# Reading an antibody interface with an ArsR family regulator

The target is a bacterial ArsR family transcriptional regulator: MPDSTDITAQSLQLFLSFARDAPNWSGEPLVCGLGAEGRGNLTQLKRAGLLRTFDYDGDTFVQFTPAGIELAAQHGITLRDTR

The starting antibody Fv, numbered sequentially along each of its heavy and light chains, is: VH: QVQLQQSGPRLVRPSQTLSLTCAISGDSVTKKYEYWNWIRQSPSRGLEWLGYTYYDSRWHNDYAVSVKSRITVNPDTSRNQFTLQLNSVTPEDTALYYCARSLLSGRIYYWGQGTLVTVSS VL: QSALTQPASVSGSPGQSITISCTGTSSDIGAGNGVSWYQQHPDKAPKVLLYYVSKRPSGVSSRFSGSKSGNTASLTISGLQAEDQADYHCSSVARDSGIVFGGGTKLTVL

Co-folded model of the target and the binder:
């Protein structure tokens, strides 16, 4: 069971960056600009069950889980399929 | 290799419905994470996104506010195509109309050749 | 009116660098990184040049680069060539508005 207390502050910052960008990507933001630390943070978020990733046409995108949607809401970000 | 083949009338009278078809080859209109768009271009307004359709467990649509009351974009899986219907046209709807494929990122990576539609009496 | 503002025309000589600006609002360019650029030669459909502000699709020359700051995105073309003479369009994913475009910029190579 995922829990926001199981992720580092850096991973939370990455999560919130995706969540804030999601409305600009129809809810599935692009993964871009990550170095080794960022990729590790992304892996932690996936292991915590807050989001999944998928590849399409050479790009990687984020799909939020129900737990991720709730975490975003706790930080004032409404994640919805509006597009 | 994917191609988009546009068809439809080039002259439409005011108050009628503009209907255009975009046939898809090389991929399915139901391909996951693909958005099927209509975009038009005129000298006075430049490029203008009109709307899209896409399939994810069901069909989804979104339309530009400027045309939302008059537009429908419909997929047709049996013919592997999608259509634009724009009701109650006026001369301001005269434009070069494109169908186009895009990804979630807003990347419009493949455009049809365009169909010039004139709305005139 | 176009949602995003571009200069109507720019010009440059072969070998020089030019920059085309694209200014929007906090609801589009300023809201995220869904900024794209398209090249359009006469009587041709637009072709994607850059997406996600600065990413180049396979086959696009490294002479094309992009950036943004605040509500303004920029396309820079270095080493200008005659074939770069075309119209250039910016676009952004916009909150609650789908995709919005700039008015286009005609680049003349002298």
């Amino acid at each position: 069971m995922p829990d926001s207390t199981d992720i580092t502050a850096q991973s939370l910052q990455l999560f919130l960056s995706f969540a804030r960008d999601a409305p600009n990507w129809s809810g599935e933001p692009l993964v871009c600009g990550l170095g080794a630390e960022g990729r590790g943070n992304l892996t932690q978020l996936k292991r915590a069950g807050l989001l999944r990733t998928f590849d399409y046409d050479g790009d990687t995108f984020v799909q939020f889980t129900p737990a991720g949607i709730e975490l975003a809401a706790q930080h004032g970000i409404t994640l919805r399929d509006t597009r | 290799q994917v191609q988009l083949q546009q068809s439809g009338p080039r002259l439409v009278r005011p108050s009628q419905t503009l209907s255009l078809t975009c046939a898809i080859s090389g991929d399915s209109v139901t391909k996951k994470y693909e958005y099927w768009n209509w975009i038009r271009q005129s000298p006075s307004r430049g490029l203008e996104w009109l709307g899209y359709t896409y399939y994810d467990s069901r069909w989804h649509n979104d339309y530009a506010v400027s045309v939302k009351s008059r537009i429908t974009v419909n997929p047709d899986t049996s013919r592997n195509q999608f259509t634009l219907q724009l009701n109650s046209v006026t001369p301001e709807d005269t434009a070069l109309y494109y169908c186009a494929r895009s990804l979630l990122s807003g990347r419009i990576y493949y455009w049809g050749q365009g169909t010039l539609v004139t709305v005139s009496s | 009116q176009s949602a995003l503002t571009q200069p109507a025309s720019v010009s440059g000589s072969p070998g020089q660098s030019i920059t085309i600006s694209c200014t929007g609002t906090s609801s589009d360019i300023g809201a995220g990184n869904g900024v794209s650029w398209y090249q359009q030669h006469p009587d041709k459909a637009p072709k994607v040049l850059l997406y996600y502000v600065s990413k180049r699709p396979s086959g696009v020359s490294s002479r094309f680069s992009g950036s943004k700051s605040g509500n303004t995105a920029s396309l820079t073309i270095s080493g200008l060539q005659a074939e770069d003479q075309a119209d250039y369009h910016c676009s952004s994913v916009a909150r609650d508005s789908g995709i919005v475009f700039g008015g286009g910029t005609k680049l003349t190579v002298l």

All structures and binding effects described here are computed predictions, and none comes from an experiment.

## The light chain's CDR-L1, CDR-L2 and framework

Q: The first candidate carries light G34→Y in CDR-L1. The starting design is the baseline, meaning the best design so far, and it has no reliable pose from which to read the glycine's contacts. Is this candidate predicted to be a poorer binder?

A: Yes, a poorer one in the prediction, so the glycine stays. The candidate has no reliable pose either, leaving no contacts to explain the result.

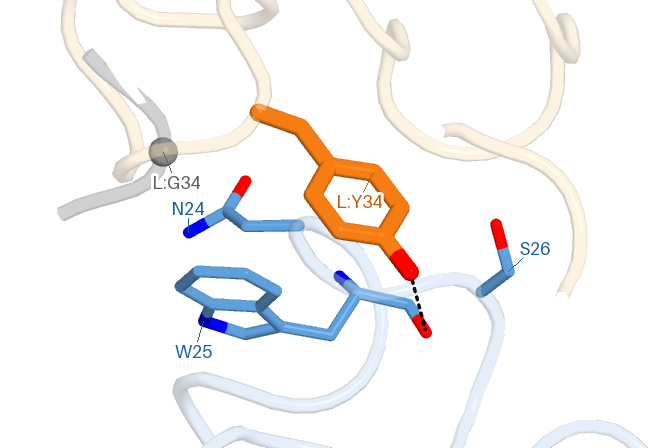
Light G34→Y is shown near target N24, W25 and S26, with the old side chain gray, the new one orange and the target's residues blue. Only one of the repeated predictions is pictured each time, with dashes for its possible hydrogen bonds; the text follows the consensus of the predictions, so the two can differ.

Q: Light G32→R replaces another CDR-L1 glycine whose contacts are unknown. Is the modelled binding tighter or looser than the baseline's?

A: Tighter, as modelled, and this candidate becomes the baseline. A defined pose appears, in which the arginine hydrogen-bonds to the backbone of target R20 and to target N24, against which it also rests. Its reach and its hydrogen-bond donors probably help anchor the loop.

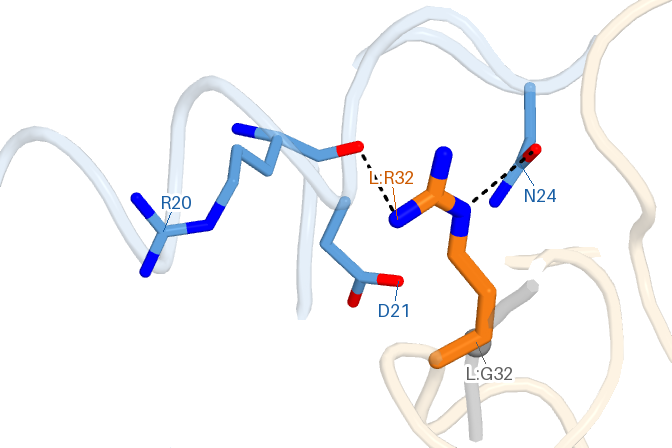
Light G32→R is shown with target R20, D21 and N24.

Q: Light Y52 in CDR-L2 hydrogen-bonds to the backbone of target L30 and lies against L30 and C32. Suppose we need predicted binding at least as good as the baseline's. Does light Y52→I clear that bar?

A: No, it is predicted to fall short, and its placement becomes uncertain. Isoleucine is hydrophobic, but this site likely also uses tyrosine's flat ring and hydroxyl.

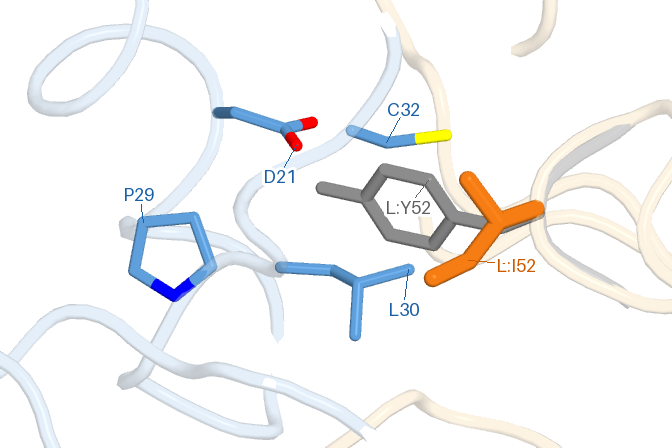
Light Y52→I is laid onto the earlier pose beside target D21, P29, L30 and C32.

Q: Next door, framework residue light Y51 rests against target D59 and hydrogen-bonds to it. How does light Y51→L change computed binding?

A: It sharply erodes computed binding, and no dependable pose remains. Leucine cannot donate a hydrogen bond to the carboxylate, which may explain the loss.

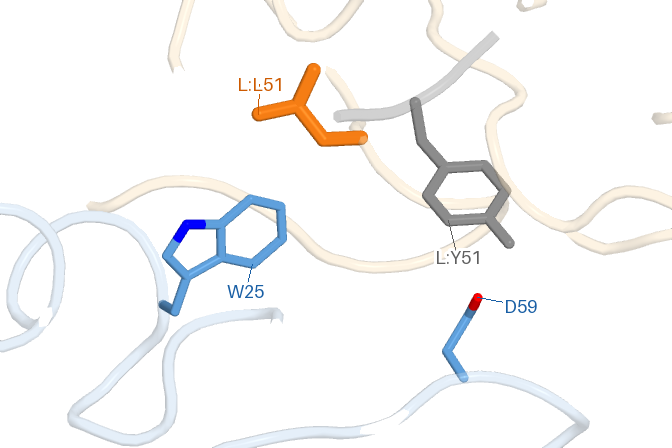
Light Y51→L is shown with target W25 and D59.

## The heavy-chain loops and CDR-L3

Q: This candidate combines heavy K31→H, heavy Y52→T and light A94→R. In the baseline, heavy K31 (CDR-H1) grazes target Y56, heavy Y52 (CDR-H2) hydrogen-bonds to target R80, and light A94 (CDR-L3) just reaches target N24. Is the combination expected to bind more poorly?

A: Yes, it is expected to bind far more poorly, and it cannot be placed reliably on the target. Because the mutations arrive together, none can be singled out as the cause.

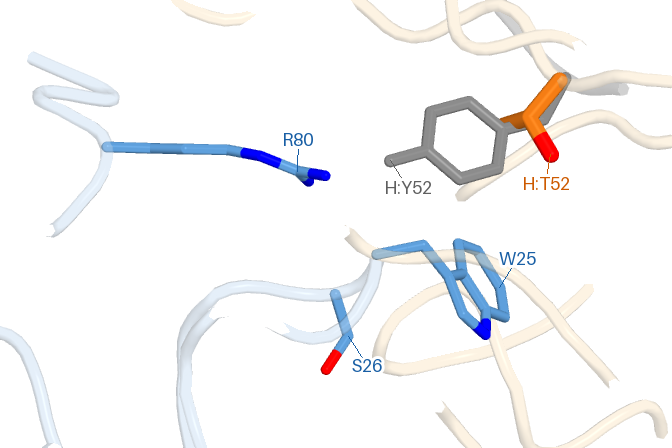
Heavy Y52→T is laid onto the earlier pose near target W25, S26 and R80.

Q: Heavy S105 in CDR-H3 brushes target F61. Does heavy S105→R make the predicted binding tighter or looser?

A: Much looser, the prediction says, with no settled pose. A long, charged side chain may simply not fit where the small serine sits.

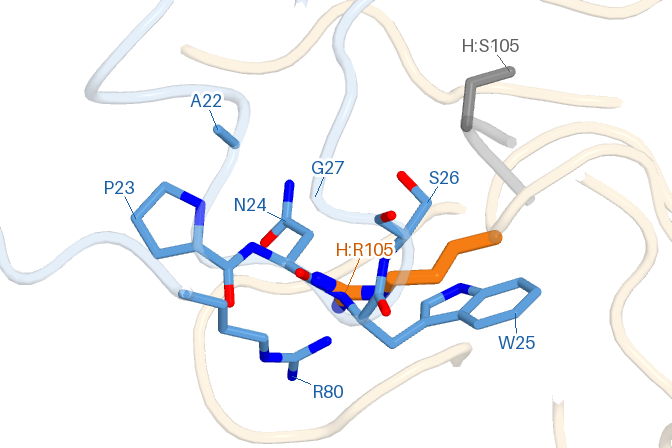
Heavy S105→R is laid onto the earlier pose near target A22 through G27 and R80.

Q: Light I99 in CDR-L3 makes no consistent contact with the target. Does light I99→Y at least match the baseline's computed binding?

A: Yes, its computed binding surpasses the baseline's, and the mutation is carried forward. The tyrosine makes no consistent contact either, so the gain has no direct explanation. Elsewhere, heavy R107 gains a salt bridge to target D59, while heavy Y52 loses its hydrogen bond to target R80 and heavy L103 loses its packing against target Y56 and D57.

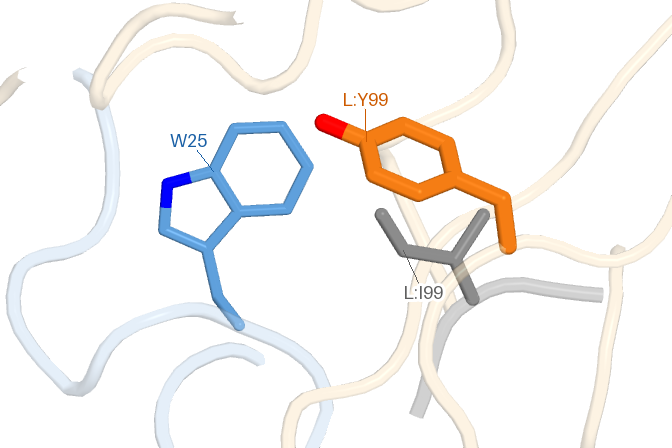
Light I99→Y is shown with target W25.

## CDR-H3 and CDR-L1

Q: Heavy L104 in CDR-H3 nestles against target F54 and F61, and its backbone hydrogen-bonds to target W25. In CDR-L1, light A31 skims target D21 and light R32 leans on target N24. What do heavy L104→Q, light A31→R and light R32→M together do to predicted binding?

A: They greatly weaken predicted binding and leave the pose unresolved. Polar glutamine plausibly suits two phenylalanines less well than leucine does, though either light-chain mutation could also be responsible.

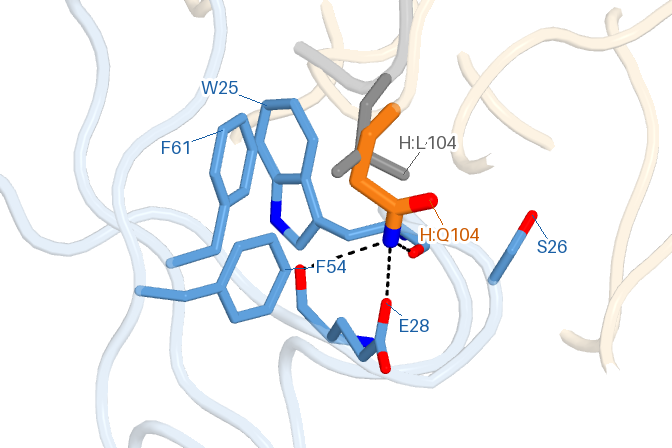
Heavy L104→Q is shown with target W25, S26, E28, F54 and F61.

Q: Heavy R107 in CDR-H3 forms salt bridges with target D57 and D59. Is heavy R107→K modelled as a poorer binder?

A: No, it is modelled as about equivalent, and the baseline stands. Lysine keeps only the bridge to target D57, which suggests that the second bridge adds little.

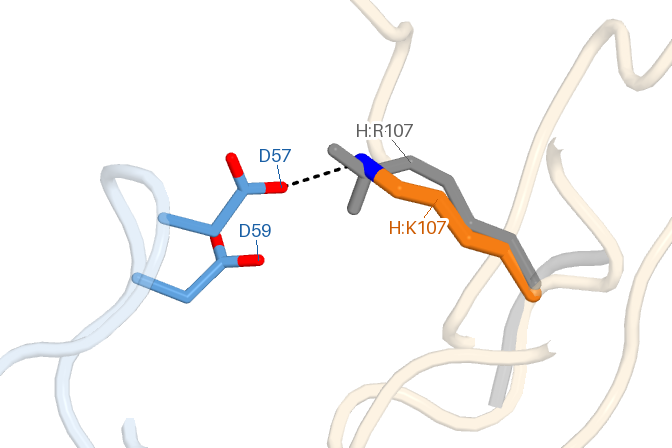
Heavy R107→K is shown with target D57 and D59.

Q: Now heavy R107→K comes with heavy Y109→G and light G34→Y. In the baseline, heavy R107 bridges target D57 and D59, heavy Y109 in CDR-H3 has no lasting target contact, and light G34 only grazes target W25. Is binding predicted to be tighter or looser?

A: It is predicted to be far tighter, and all three mutations enter the baseline. Light Y34 lies against target D21, P23 and W25 and hydrogen-bonds to the backbone of target L30. Heavy K107 bridges target D57, and heavy G109 still makes no lasting contact.

Elsewhere, heavy Y35 and Y54 gain hydrogen bonds to the backbone of target W25, and heavy L103 meets target Y56 again. Light R32 stops packing against target N24, and light Y52 loses its hydrogen bond to target L30.

A ring filling the space beside proline and tryptophan is an appealing explanation, but heavy Y109→G is never tested alone and may contribute. Since light G34→Y fares worse in the starting design, its value seems to depend on the residues around it.

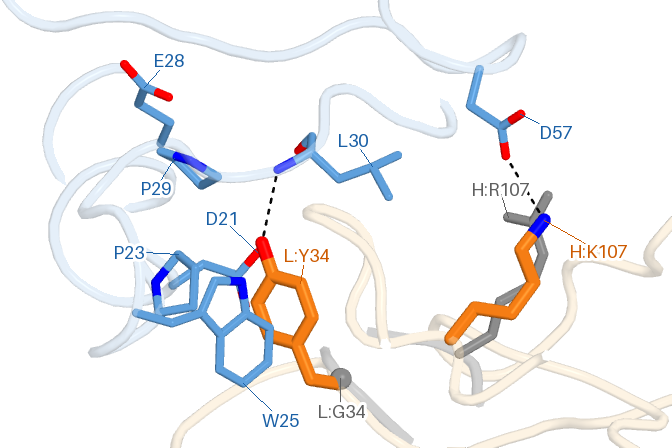
Light G34→Y and heavy R107→K are shown with target D21, P23, W25, L30 and D57.

## Around target Y56, D57 and D59

Q: Heavy E34 in CDR-H1 hydrogen-bonds to target Y56. Does heavy E34→F keep predicted binding at the baseline's level or above?

A: No, the prediction falls far short. Phenylalanine hardly engages target Y56, heavy L103 loses its packing there, and heavy Y35 loses its hydrogen bond to target W25. The bulky ring probably disturbs its neighbours.

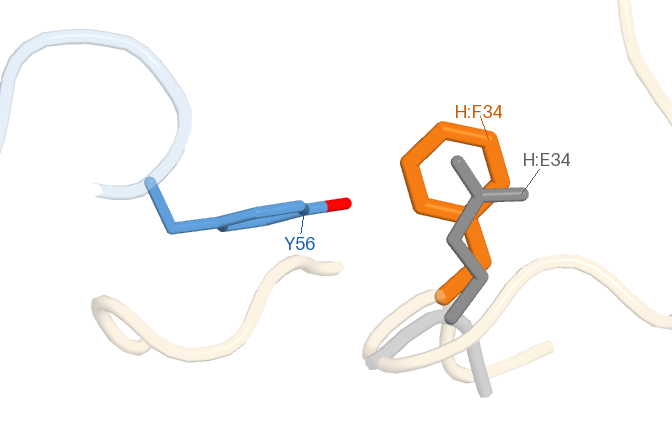
Heavy E34→F is shown with target Y56.

Q: Heavy L103 in CDR-H3 sits against target Y56 and D57. How does heavy L103→I change modelled binding?

A: It leaves modelled binding about as it is, so leucine stays. Isoleucine covers the same residues, as one might expect from its similar size and chemistry. Heavy Y33 gains packing against target E28 and light Y34 a hydrogen bond to target D21, without clear benefit.

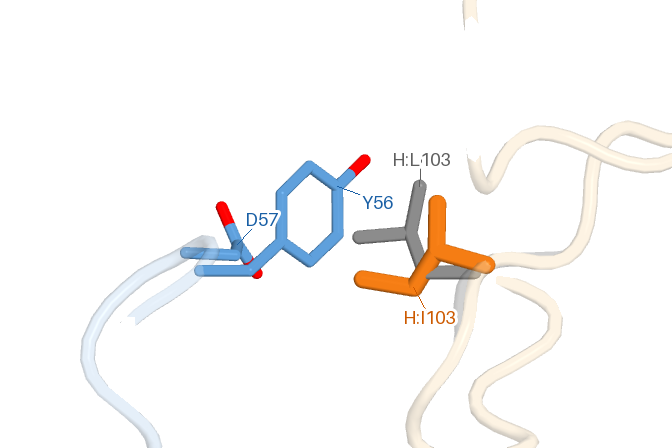
Heavy L103→I is shown with target Y56 and D57.

Q: Light Y51 still rests on target D59 and hydrogen-bonds to it. Is light Y51→R predicted to be a poorer binder?

A: Yes, a far poorer one by prediction, with no trustworthy pose. Arginine could in principle pair with aspartate, yet it fares badly, as leucine does. The site seems to need tyrosine's shape and the position of its hydroxyl more than an opposite charge.

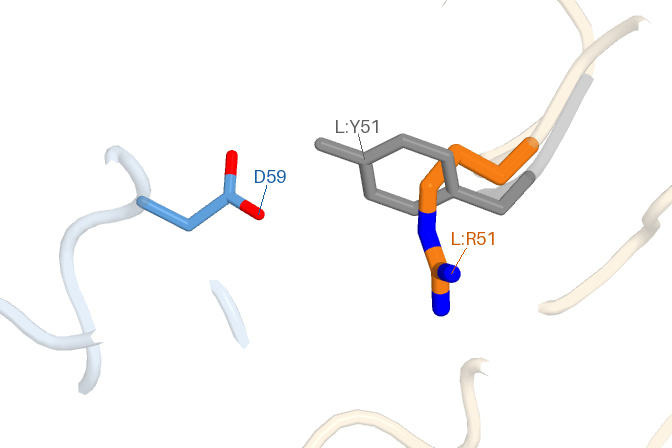
Light Y51→R is laid onto the earlier pose beside target D59.

Q: Heavy E34→Q puts an amide in place of the carboxylate that hydrogen-bonds to target Y56. Is computed binding tighter or looser?

A: Neither, as computed binding is about the same, and the baseline is kept. Glutamine only brushes target Y56, heavy Y33 gains packing against target E28, and light K55 loses its packing against target C32. The charge and hydrogen bond look dispensable, so phenylalanine's problem is more likely its bulk or hydrophobicity.

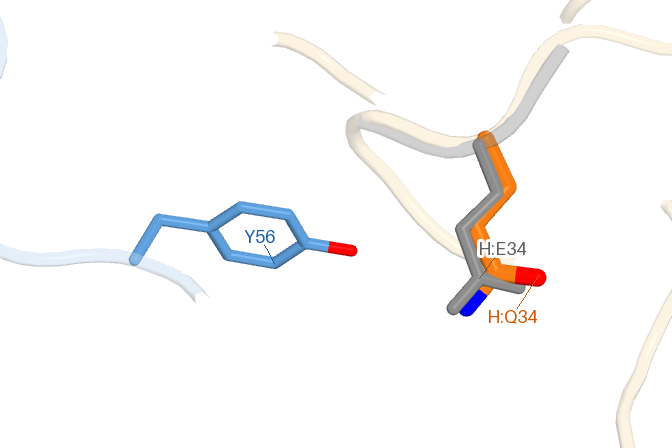
Heavy E34→Q is shown with target Y56.

## The heavy chain and the target's aromatic residues

Q: Heavy E34 hydrogen-bonds to target Y56, and heavy S105 rests on target F61. Heavy L104 contacts target F54, Y56 and F61, with a backbone hydrogen bond to target W25. Do heavy E34→M, L104→F and S105→T together match the baseline's predicted binding?

A: No, predicted binding falls far below it, and the pose shifts. The methionine meets target D57, the phenylalanine keeps only target Y56, and the threonine has no stable contact. Heavy Y35 and Y52 lose their hold on target W25, and new contacts from heavy Y33 to target Y56 and light N33 to target N24 do not compensate. Larger CDR-H3 residues may crowd the aromatic patch, but no mutation is isolated here.

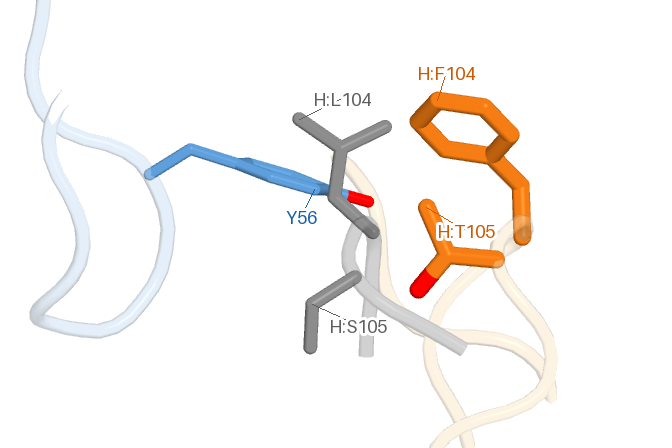
Heavy L104→F and S105→T are shown near target Y56, with the old binder laid onto the new pose.

Q: Heavy Y54 in CDR-H2 hydrogen-bonds to target R80 and the backbone of target W25. What does heavy Y54→H do to expected binding?

A: Expected binding is roughly unchanged, and tyrosine stays. Histidine holds no regular contact, and heavy L103 loses its packing against target Y56. Meanwhile, heavy E34 settles against target Y56 and light Y34 hydrogen-bonds to target D21. These gains may offset the losses, or the lost bonds may be worth little.

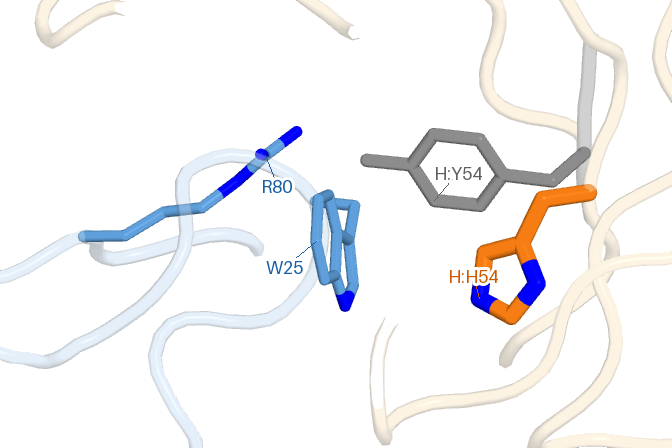
Heavy Y54→H is shown with target W25 and R80.

Q: Heavy L103→Y replaces the leucine lying against target Y56 and D57. Is this candidate modelled as a poorer binder?

A: No, it is modelled as about equal, and the baseline is unchanged. Tyrosine contacts only target D57. Taken with the isoleucine result, this suggests a position that accepts several shapes.

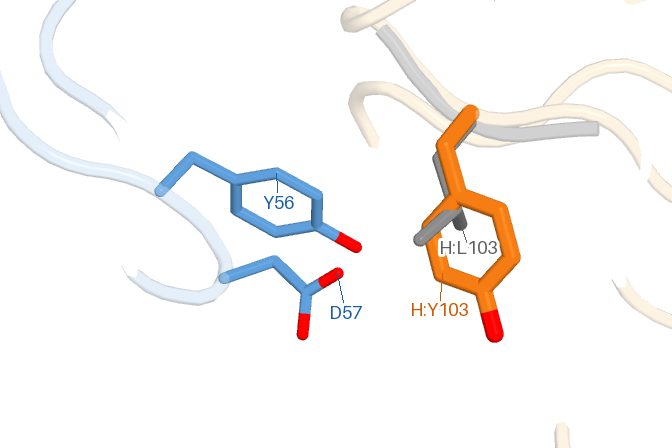
Heavy L103→Y is shown with target Y56 and D57.

## The whole interface

The best design carries light G32→R, G34→Y and I99→Y with heavy R107→K and Y109→G. It has a confidently modelled interface and is predicted to bind far better than the start.

Its sequence is: VH: QVQLQQSGPRLVRPSQTLSLTCAISGDSVTKKYEYWNWIRQSPSRGLEWLGYTYYDSRWHNDYAVSVKSRITVNPDTSRNQFTLQLNSVTPEDTALYYCARSLLSGKIGYWGQGTLVTVSS VL: QSALTQPASVSGSPGQSITISCTGTSSDIGARNYVSWYQQHPDKAPKVLLYYVSKRPSGVSSRFSGSKSGNTASLTISGLQAEDQADYHCSSVARDSGYVFGGGTKLTVL

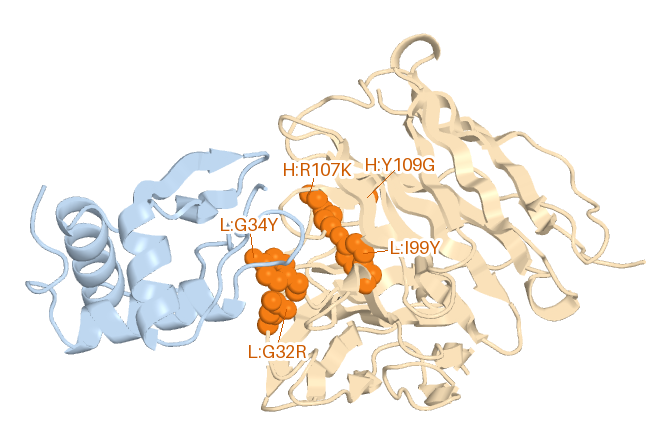
The final complex shows the target in pale blue and the binder in pale orange, with side chains that differ from the start as orange spheres.

The predictions favor surrounding target W25 with tyrosines, here light Y34 and Y99 and heavy Y35 and Y52, although light Y34 is favored only as part of a combination. Beside them, they favor a long hydrogen-bond donor, light R32, reaching target N24. They also favor tyrosine at light 51 against target D59 and at light 52 against target L30 and C32.

In CDR-H3, the favored pattern is leucine at heavy 104 against target F54, Y56 and F61, a small serine at heavy 105, and a positive side chain at heavy 107 facing target D57. There is some freedom at heavy 103 and 54, and heavy 34 accepts glutamate or glutamine.

The predictions argue against phenylalanine at heavy 34, arginine at heavy 105 or light 51, and aliphatic replacements for light Y51 and Y52. They also suggest keeping heavy L104, though the evidence there comes only from combined mutations.